# Editing a nanobody against an Enterobacterales cytoplasmic protein

A methionine on a helix, with a tryptophan beside it and a β-strand nearby, is the landmark of this site. The target is a cytoplasmic protein from Enterobacterales, or possibly one domain of it.

Target sequence: MIVPVEVCRDEHGYWTHPALIRSCCETTPQLMWWLRVQKLECFVMTMRDDATDAFCAARNDGLPDASMWELIPPPGEGWFLGSVHKSKNGPACYWFRTITTA

Starting nanobody: QVQLVETGGGLVQPGGSLRLSCTASGFTSSNDVMNWVRQAPGKGLEWLSGIEDSDGTTSYADSVKGRFTISRDNAKNTLYLQMNSLQPDDTAVYFCARMRIVRRGGYYLLLEYWGQGTQVTVSS

The two are predicted to dock like this:
Amino acid sequence: MIVPVEVCRDEHGYWTHPALIRSCCETTPQLMWWLRVQKLECFVMTMRDDATDAFCAARNDGLPDASMWELIPPPGEGWFLGSVHKSKNGPACYWFRTITTA
Amino acid sequence: QVQLVETGGGLVQPGGSLRLSCTASGFTSSNDVMNWVRQAPGKGLEWLSGIEDSDGTTSYADSVKGRFTISRDNAKNTLYLQMNSLQPDDTAVYFCARMRIVRRGGYYLLLEYWGQGTQVTVSS
Repeated sequence: MIVPVEVCRDEHGYWTHPALIRSCCETTPQLMWWLRVQKLECFVMTMRDDATDAFCAARNDGLPDASMWELIPPPGEGWFLGSVHKSKNGPACYWFRTITTA
Repeated sequence: QVQLVETGGGLVQPGGSLRLSCTASGFTSSNDVMNWVRQAPGKGLEWLSGIEDSDGTTSYADSVKGRFTISRDNAKNTLYLQMNSLQPDDTAVYFCARMRIVRRGGYYLLLEYWGQGTQVTVSS
């Protein structure tokens, strides 16, 4: 069972939930199967989309990292941070929420 | 409408090979992940392999690494699983599954589409 833990972003604003680290997922198919097994839904957000002004300002100073990205969970109860990580299109993050089955 | 159809199952002797096919229809996105999953008698689902439509990145469960190979033919909308060195414990129903991340109202959701399965039996 995956639970929220204290988030401790590094100097560049990156962080990964310990359970996701232990999963050793290296590919998207592995991640999608892991999410299914853990009964997690996933909300994916990019800094470019979520904090466009901060993202654009950071790019003007060189390569952006996630340090200036203020993370706000999606609407609704039960969201917790899964990761803040580098991606091809700049910083991105995962929000996880446990799927409650009827 | 979205459909996935598996073919190529059958009876094979231990050490033998089979190639499974999965023909997809009704899909318009190239951002999905195509997967092979099996269910042995009386057991739960076991993920075997996946391939990303976008760049062809493949991945495998440790239990099948080196014996099974996933591939695709995008022109035919067909996913393949080449299974070599089959053993009796590979006996299962094999499913093709497509997983898609979609954006709905600012959310990314994981959608799953499954085929009907094809029986593979490895017996001497």

Every structure and binding outcome here is computed rather than measured. Numbering runs sequentially along each chain, not by an antibody scheme. Each mutant is made from, and compared with, the working design, meaning the best one so far. Initially that is the starting nanobody, which has no reliable placement on the target.

## p.Ile101Trp

With p.Ile101Trp included, the binder is predicted to track the working design closely. Neither version docks convincingly, so the larger CDR3 side chain has no contacts to interpret. Ile101 stays.

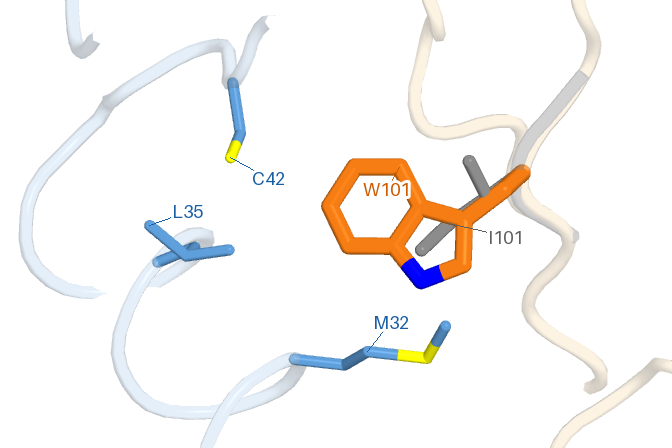
The p.Ile101Trp site, with the old side chain gray, the new one orange, and target Met32, Leu35 and Cys42 blue. Throughout, dashed lines are the polar contacts of just the one model drawn; only those that persist from model to model count as bonds in the text.

## p.Glu112Thr

Within CDR3, p.Glu112Thr decreases predicted affinity. It removes a negative charge, but without a dependable pose on either side, contacts cannot explain the loss.

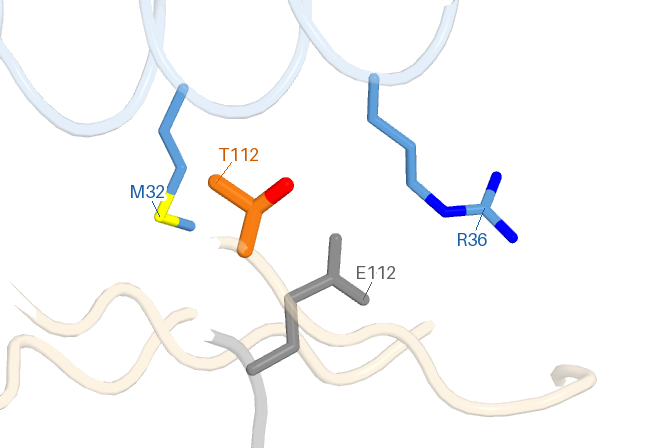
Close-up of p.Glu112Thr with target Met32 and Arg36.

## p.Glu112Trp

For p.Glu112Trp, the predicted outcome is a loss of affinity. The placement remains uncertain. Since small polar and large aromatic replacements both do worse, the glutamate itself may be useful.

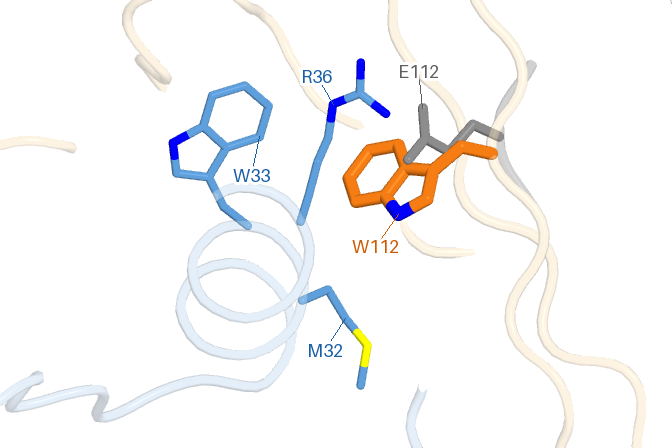
Close-up of p.Glu112Trp with target Met32, Trp33 and Arg36.

## p.Ile101Leu

As for p.Ile101Leu, it is expected to bind much like the working design. Moving the side chain's branch point leaves the pose unresolved, and the edit is dropped.

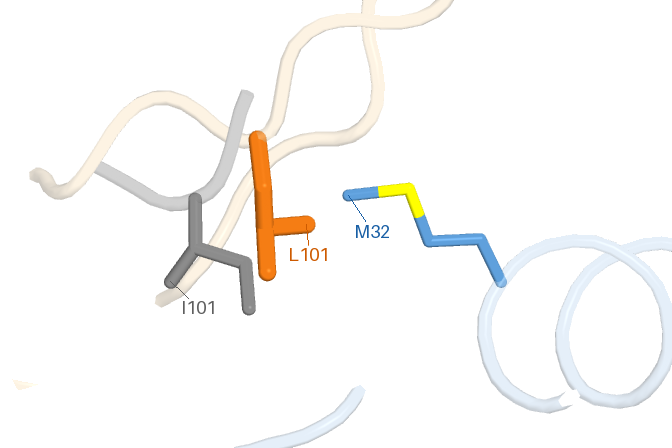
Close-up of p.Ile101Leu with target Met32.

## p.Thr57Tyr

As long as it carries p.Thr57Tyr, the binder is predicted to underperform the working design. This CDR2 position has no trustworthy contacts with either side chain, so the cause is unclear.

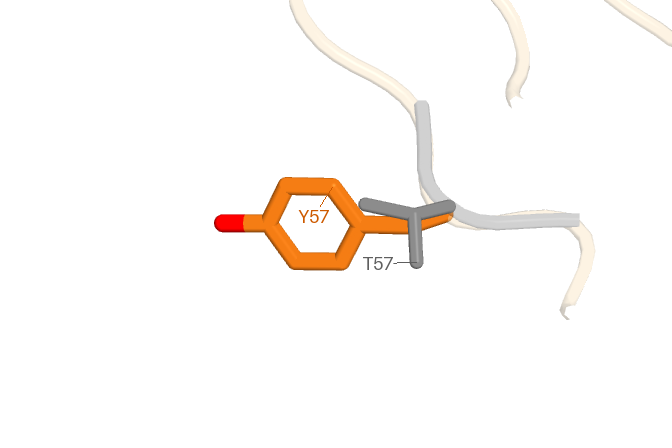
The p.Thr57Tyr site, old binder overlaid on the new pose, with no target residue close enough to draw.

## p.Met99Asn

Within CDR3, p.Met99Asn increases predicted affinity. The nanobody now takes a defined pose, with its Asn99 against target Met32. The shorter, polar side chain may fit beside the helix more easily than methionine does. This mutant becomes the working design.

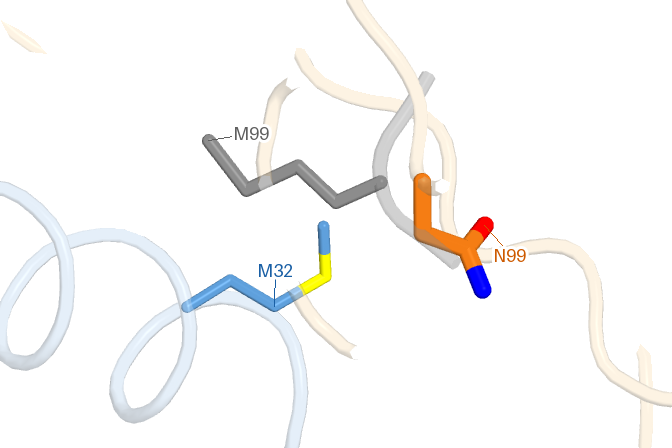
The p.Met99Asn site with target Met32, old binder overlaid on the new pose.

## p.Tyr108Arg

The prediction for p.Tyr108Arg is a large loss of affinity. Tyr108 in CDR3 lies against target Phe43 and Trp79, whereas the mutant cannot be placed reliably. A flexible, charged side chain is probably a poor substitute for a ring on this aromatic patch.

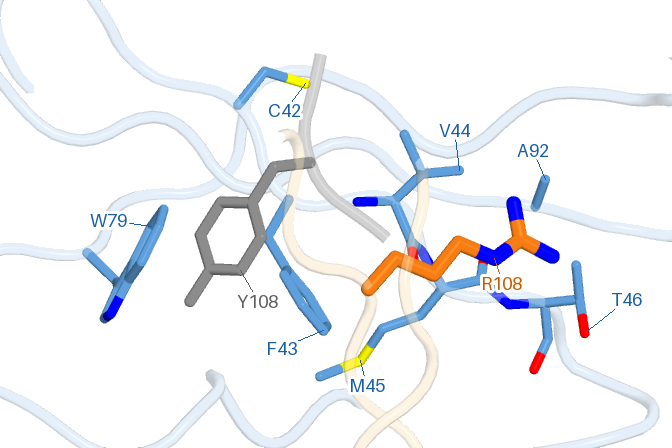
The p.Tyr108Arg mutant overlaid on the earlier pose, with target residues including Phe43 and Trp79.

## p.Tyr107Glu

As for p.Tyr107Glu, it is modelled as binding far more loosely. Tyr107 in CDR3 rests on target Val44, and their backbones share a hydrogen bond. With glutamate the pose becomes uncertain. Glutamate has the same backbone groups, so I suspect the ring helps hold that pairing in place.

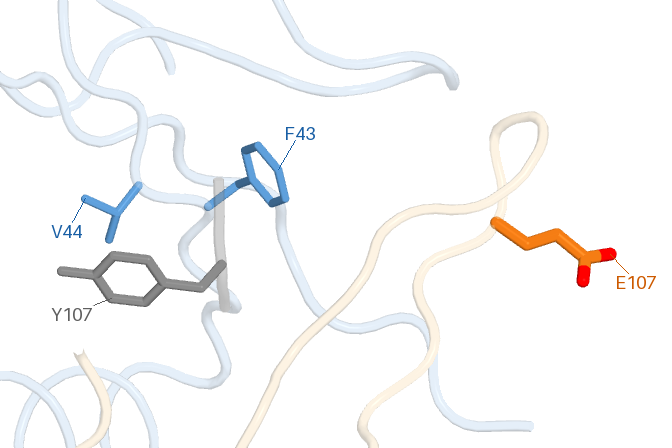
The p.Tyr107Glu mutant overlaid on the earlier pose, with target Phe43 and Val44.

## p.Asn99Phe

With p.Asn99Phe, the binder is expected to fall behind the working design. The ring keeps asparagine's contact with target Met32 and adds Trp33, but the pose shifts. Binder Ile101 now reaches target Met32, and binder Tyr107 reaches target Phe43 and Trp79.

Meanwhile, Tyr107 loses its backbone hydrogen bond to target Val44, and binder Val33 and Thr57 leave target Thr28 and Thr27, respectively. The added packing apparently does not repay the disturbance.

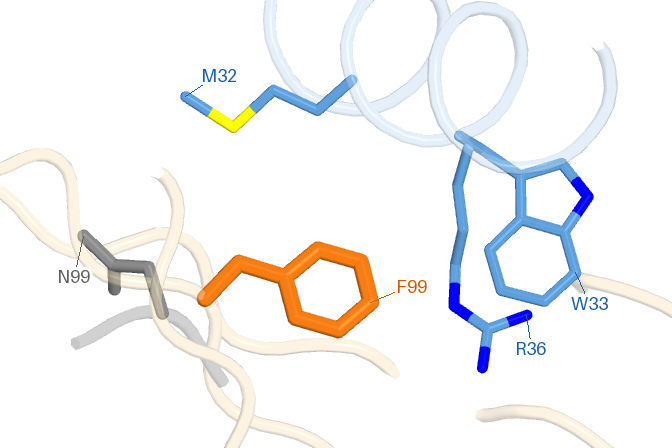
The p.Asn99Phe site with target Met32, Trp33 and Arg36, old binder overlaid on the new pose.

## p.Asp53Leu

Within CDR2, p.Asp53Leu lowers computed affinity. Asp53 has no persistent target contact, yet the mutant lacks a settled pose. Direct contacts do not explain this, though aspartate may support the loop's shape.

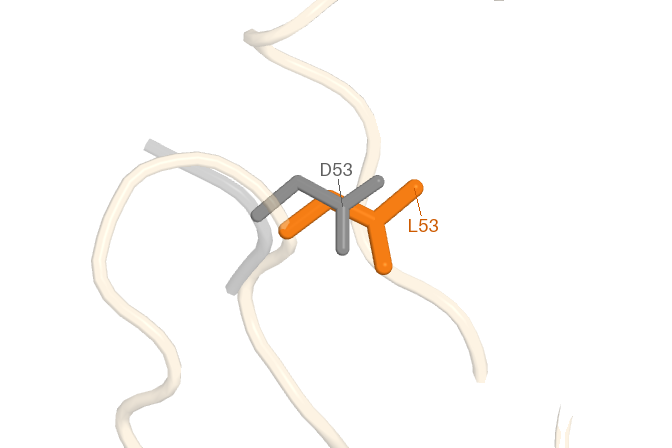
Close-up of p.Asp53Leu, with no target residue near enough to draw.

## p.Leu109Ile

For p.Leu109Ile, the predicted outcome is reduced affinity. Leu109 in CDR3 bridges the target's helix and strand, touching Thr28, Met32, Cys42 and Val44, and its backbone hydrogen-bonds to that of Cys42. Isoleucine gives no reliable pose, perhaps because branching next to the backbone spoils this fit.

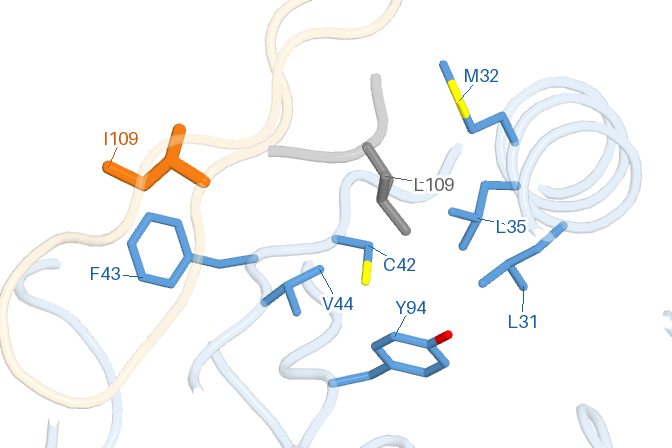
The p.Leu109Ile mutant overlaid on the earlier pose, with target residues including Met32, Cys42 and Val44.

## p.Val33Leu

As for p.Val33Leu, much looser binding is predicted. Val33 in CDR1 nestles against target Thr28, Pro29 and Met32, and leucine leaves the docking unresolved. There seems to be no room for another carbon against the helix.

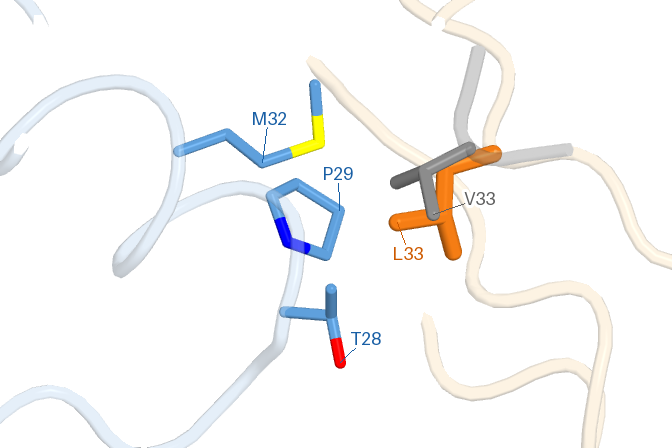
Close-up of p.Val33Leu with target Thr28, Pro29 and Met32.

## p.Leu109Phe

With p.Leu109Phe included, the binder is predicted to underperform the working design. Leucine's bridge between helix and strand gives way to an uncertain pose. Isoleucine and phenylalanine are both hydrophobic, so this position probably selects for shape too.

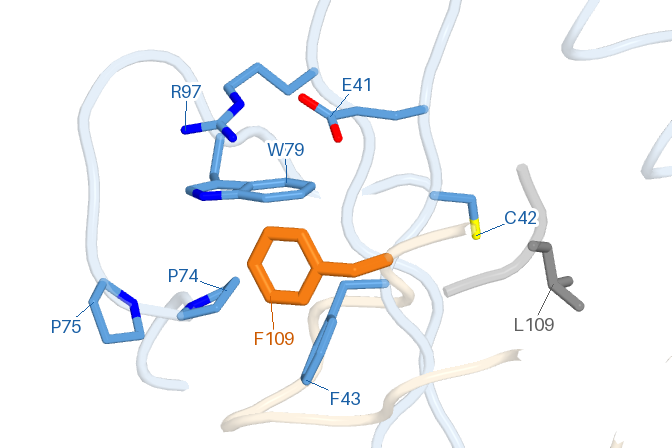
The p.Leu109Phe mutant overlaid on the earlier pose, with target residues including Cys42, Phe43 and Trp79.

## p.Glu52Ser

Within CDR2, p.Glu52Ser sharply decreases predicted affinity. Glu52 lies against target Thr28 and hydrogen-bonds to it, while the mutant has no dependable placement. Serine can hydrogen-bond too, but is probably too short to reach.

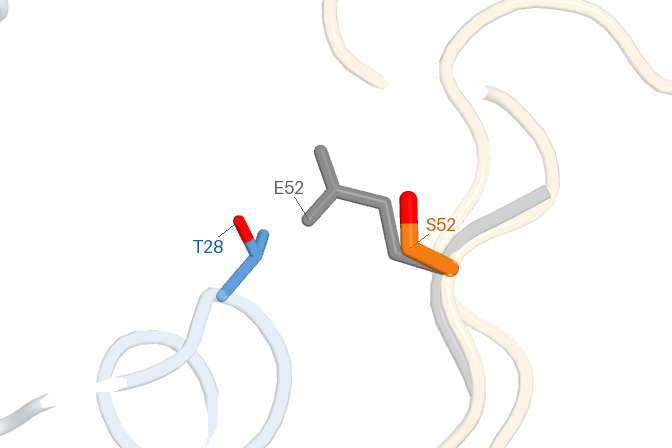
The p.Glu52Ser mutant overlaid on the earlier pose, with target Thr28.

## p.Glu52Leu

The computed outcome for p.Glu52Leu is a loss of affinity. Leucine touches target Thr28 and Pro29 but gives up the hydrogen bond. Binder Tyr107 moves from target Val44 to Phe43, losing its backbone bond, and binder Tyr108 trades Phe43 for Val44. A new salt bridge from binder Arg103 to target Asp49 does not rescue the mutant.

Since leucine costs less than serine, I infer that both reach and hydrogen bonding matter here.

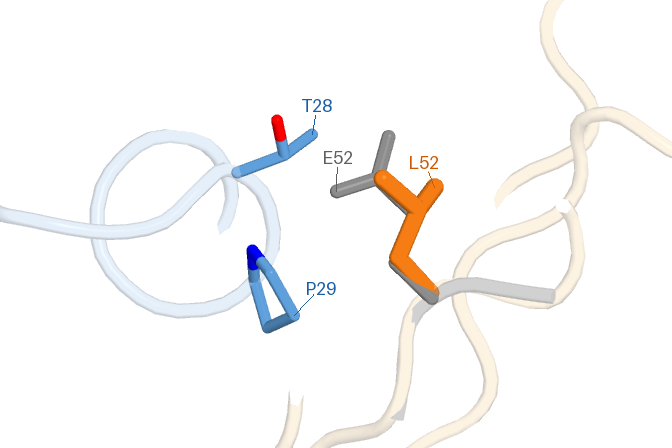
The p.Glu52Leu site with target Thr28 and Pro29, old binder overlaid on the new pose.

## p.Gly50Leu

As for p.Gly50Leu, it is expected to bind far more weakly. Gly50 in CDR2 just grazes target Pro29, and with leucine no clear pose emerges. The missing side chain likely leaves room for the helix to approach.

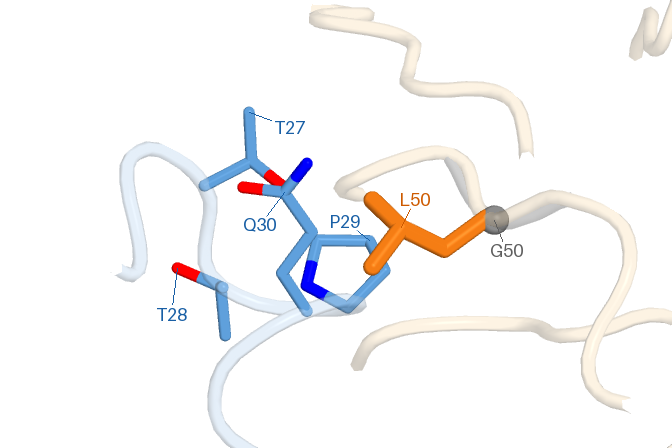
The p.Gly50Leu mutant overlaid on the earlier pose, with target Thr27, Thr28, Pro29 and Gln30.

## p.Ser59Trp

Carrying p.Ser59Trp, the binder is predicted to fall far below the working design. Ser59 in CDR2 hydrogen-bonds to target Thr27 and touches both it and Gln30. Tryptophan removes the hydroxyl and adds bulk, and either could explain why the pose becomes unreliable.

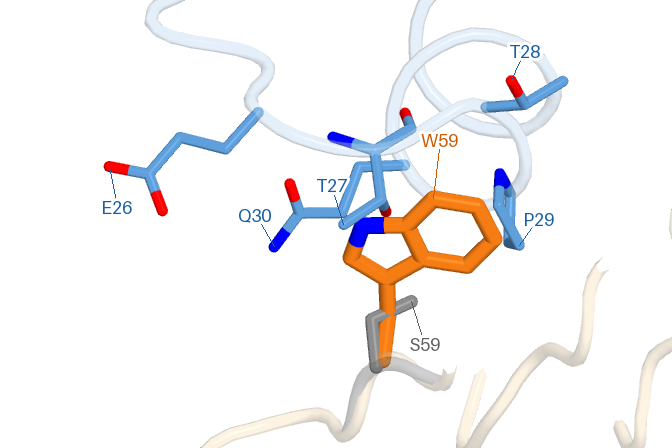
The p.Ser59Trp mutant overlaid on the earlier pose, with target residues including Thr27 and Gln30.

## p.Leu110Gly

Within CDR3, p.Leu110Gly greatly increases predicted affinity. Leucine only brushes target Met32, Leu40 and Ile99, and glycine keeps just a faint contact with Met32.

The gains appear elsewhere. Binder Glu52 adds a hydrogen bond to the backbone of target Thr28, binder Val102 meets target Phe43, and binder Leu109 reaches target Tyr94, although binder Thr57 leaves target Thr27. Less bulk or greater backbone freedom may let the nanobody seat more closely. The edit is kept.

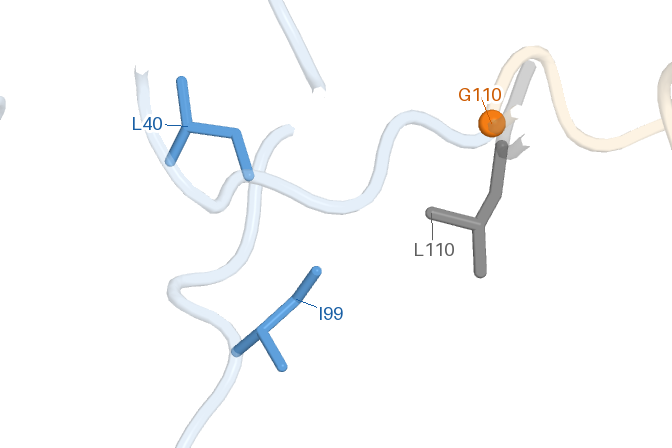
Close-up of p.Leu110Gly with target Leu40 and Ile99.

## The final design: p.Met99Asn/p.Leu110Gly

Best design overall: QVQLVETGGGLVQPGGSLRLSCTASGFTSSNDVMNWVRQAPGKGLEWLSGIEDSDGTTSYADSVKGRFTISRDNAKNTLYLQMNSLQPDDTAVYFCARNRIVRRGGYYLGLEYWGQGTQVTVSS

With these two edits, the nanobody is predicted to bind far better than the starting design, and its interface is modelled with confidence.

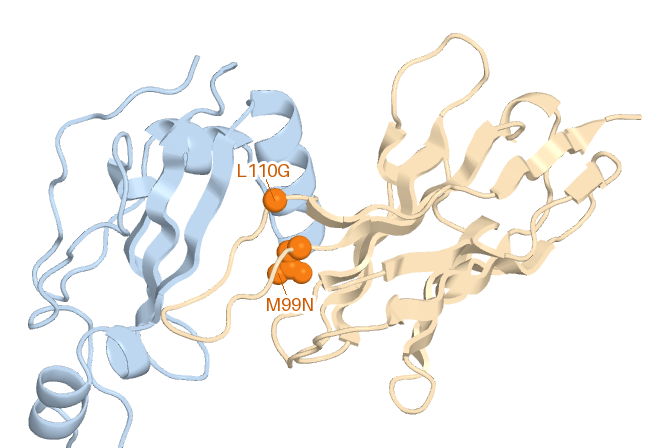
The final complex, target pale blue and binder pale orange, with p.Met99Asn/p.Leu110Gly marked by orange spheres.

## What this target wants from a binder

The predictions favor a binder that holds the helix and strand together. Around the start of the helix, they favor compact Val33 against target Thr28, Pro29 and Met32, with Glu52 and Ser59 hydrogen-bonding to target Thr28 and Thr27, respectively. Binder Val37, Trp47 and Leu111 cover target Trp33, and binder Trp114 meets target Arg36, though no edit tests these positions.

Along the strand, they favor backbone pairing of binder Tyr107 with target Val44 and binder Leu109 with target Cys42. The preferred side chains are aromatic at 107 and 108, the latter facing target Phe43 and Trp79, and leucine at 109.

They also favor small binder residues beside these contacts: asparagine at 99 and glycine at 50 and 110. They disfavor added bulk at 33, 50, 59 and 99, charged replacements for Tyr107 and Tyr108, and new packing bought at the cost of backbone pairing. Binder Asp53, Thr57 and Glu112 also fare better than the replacements tried, for reasons the contacts leave open.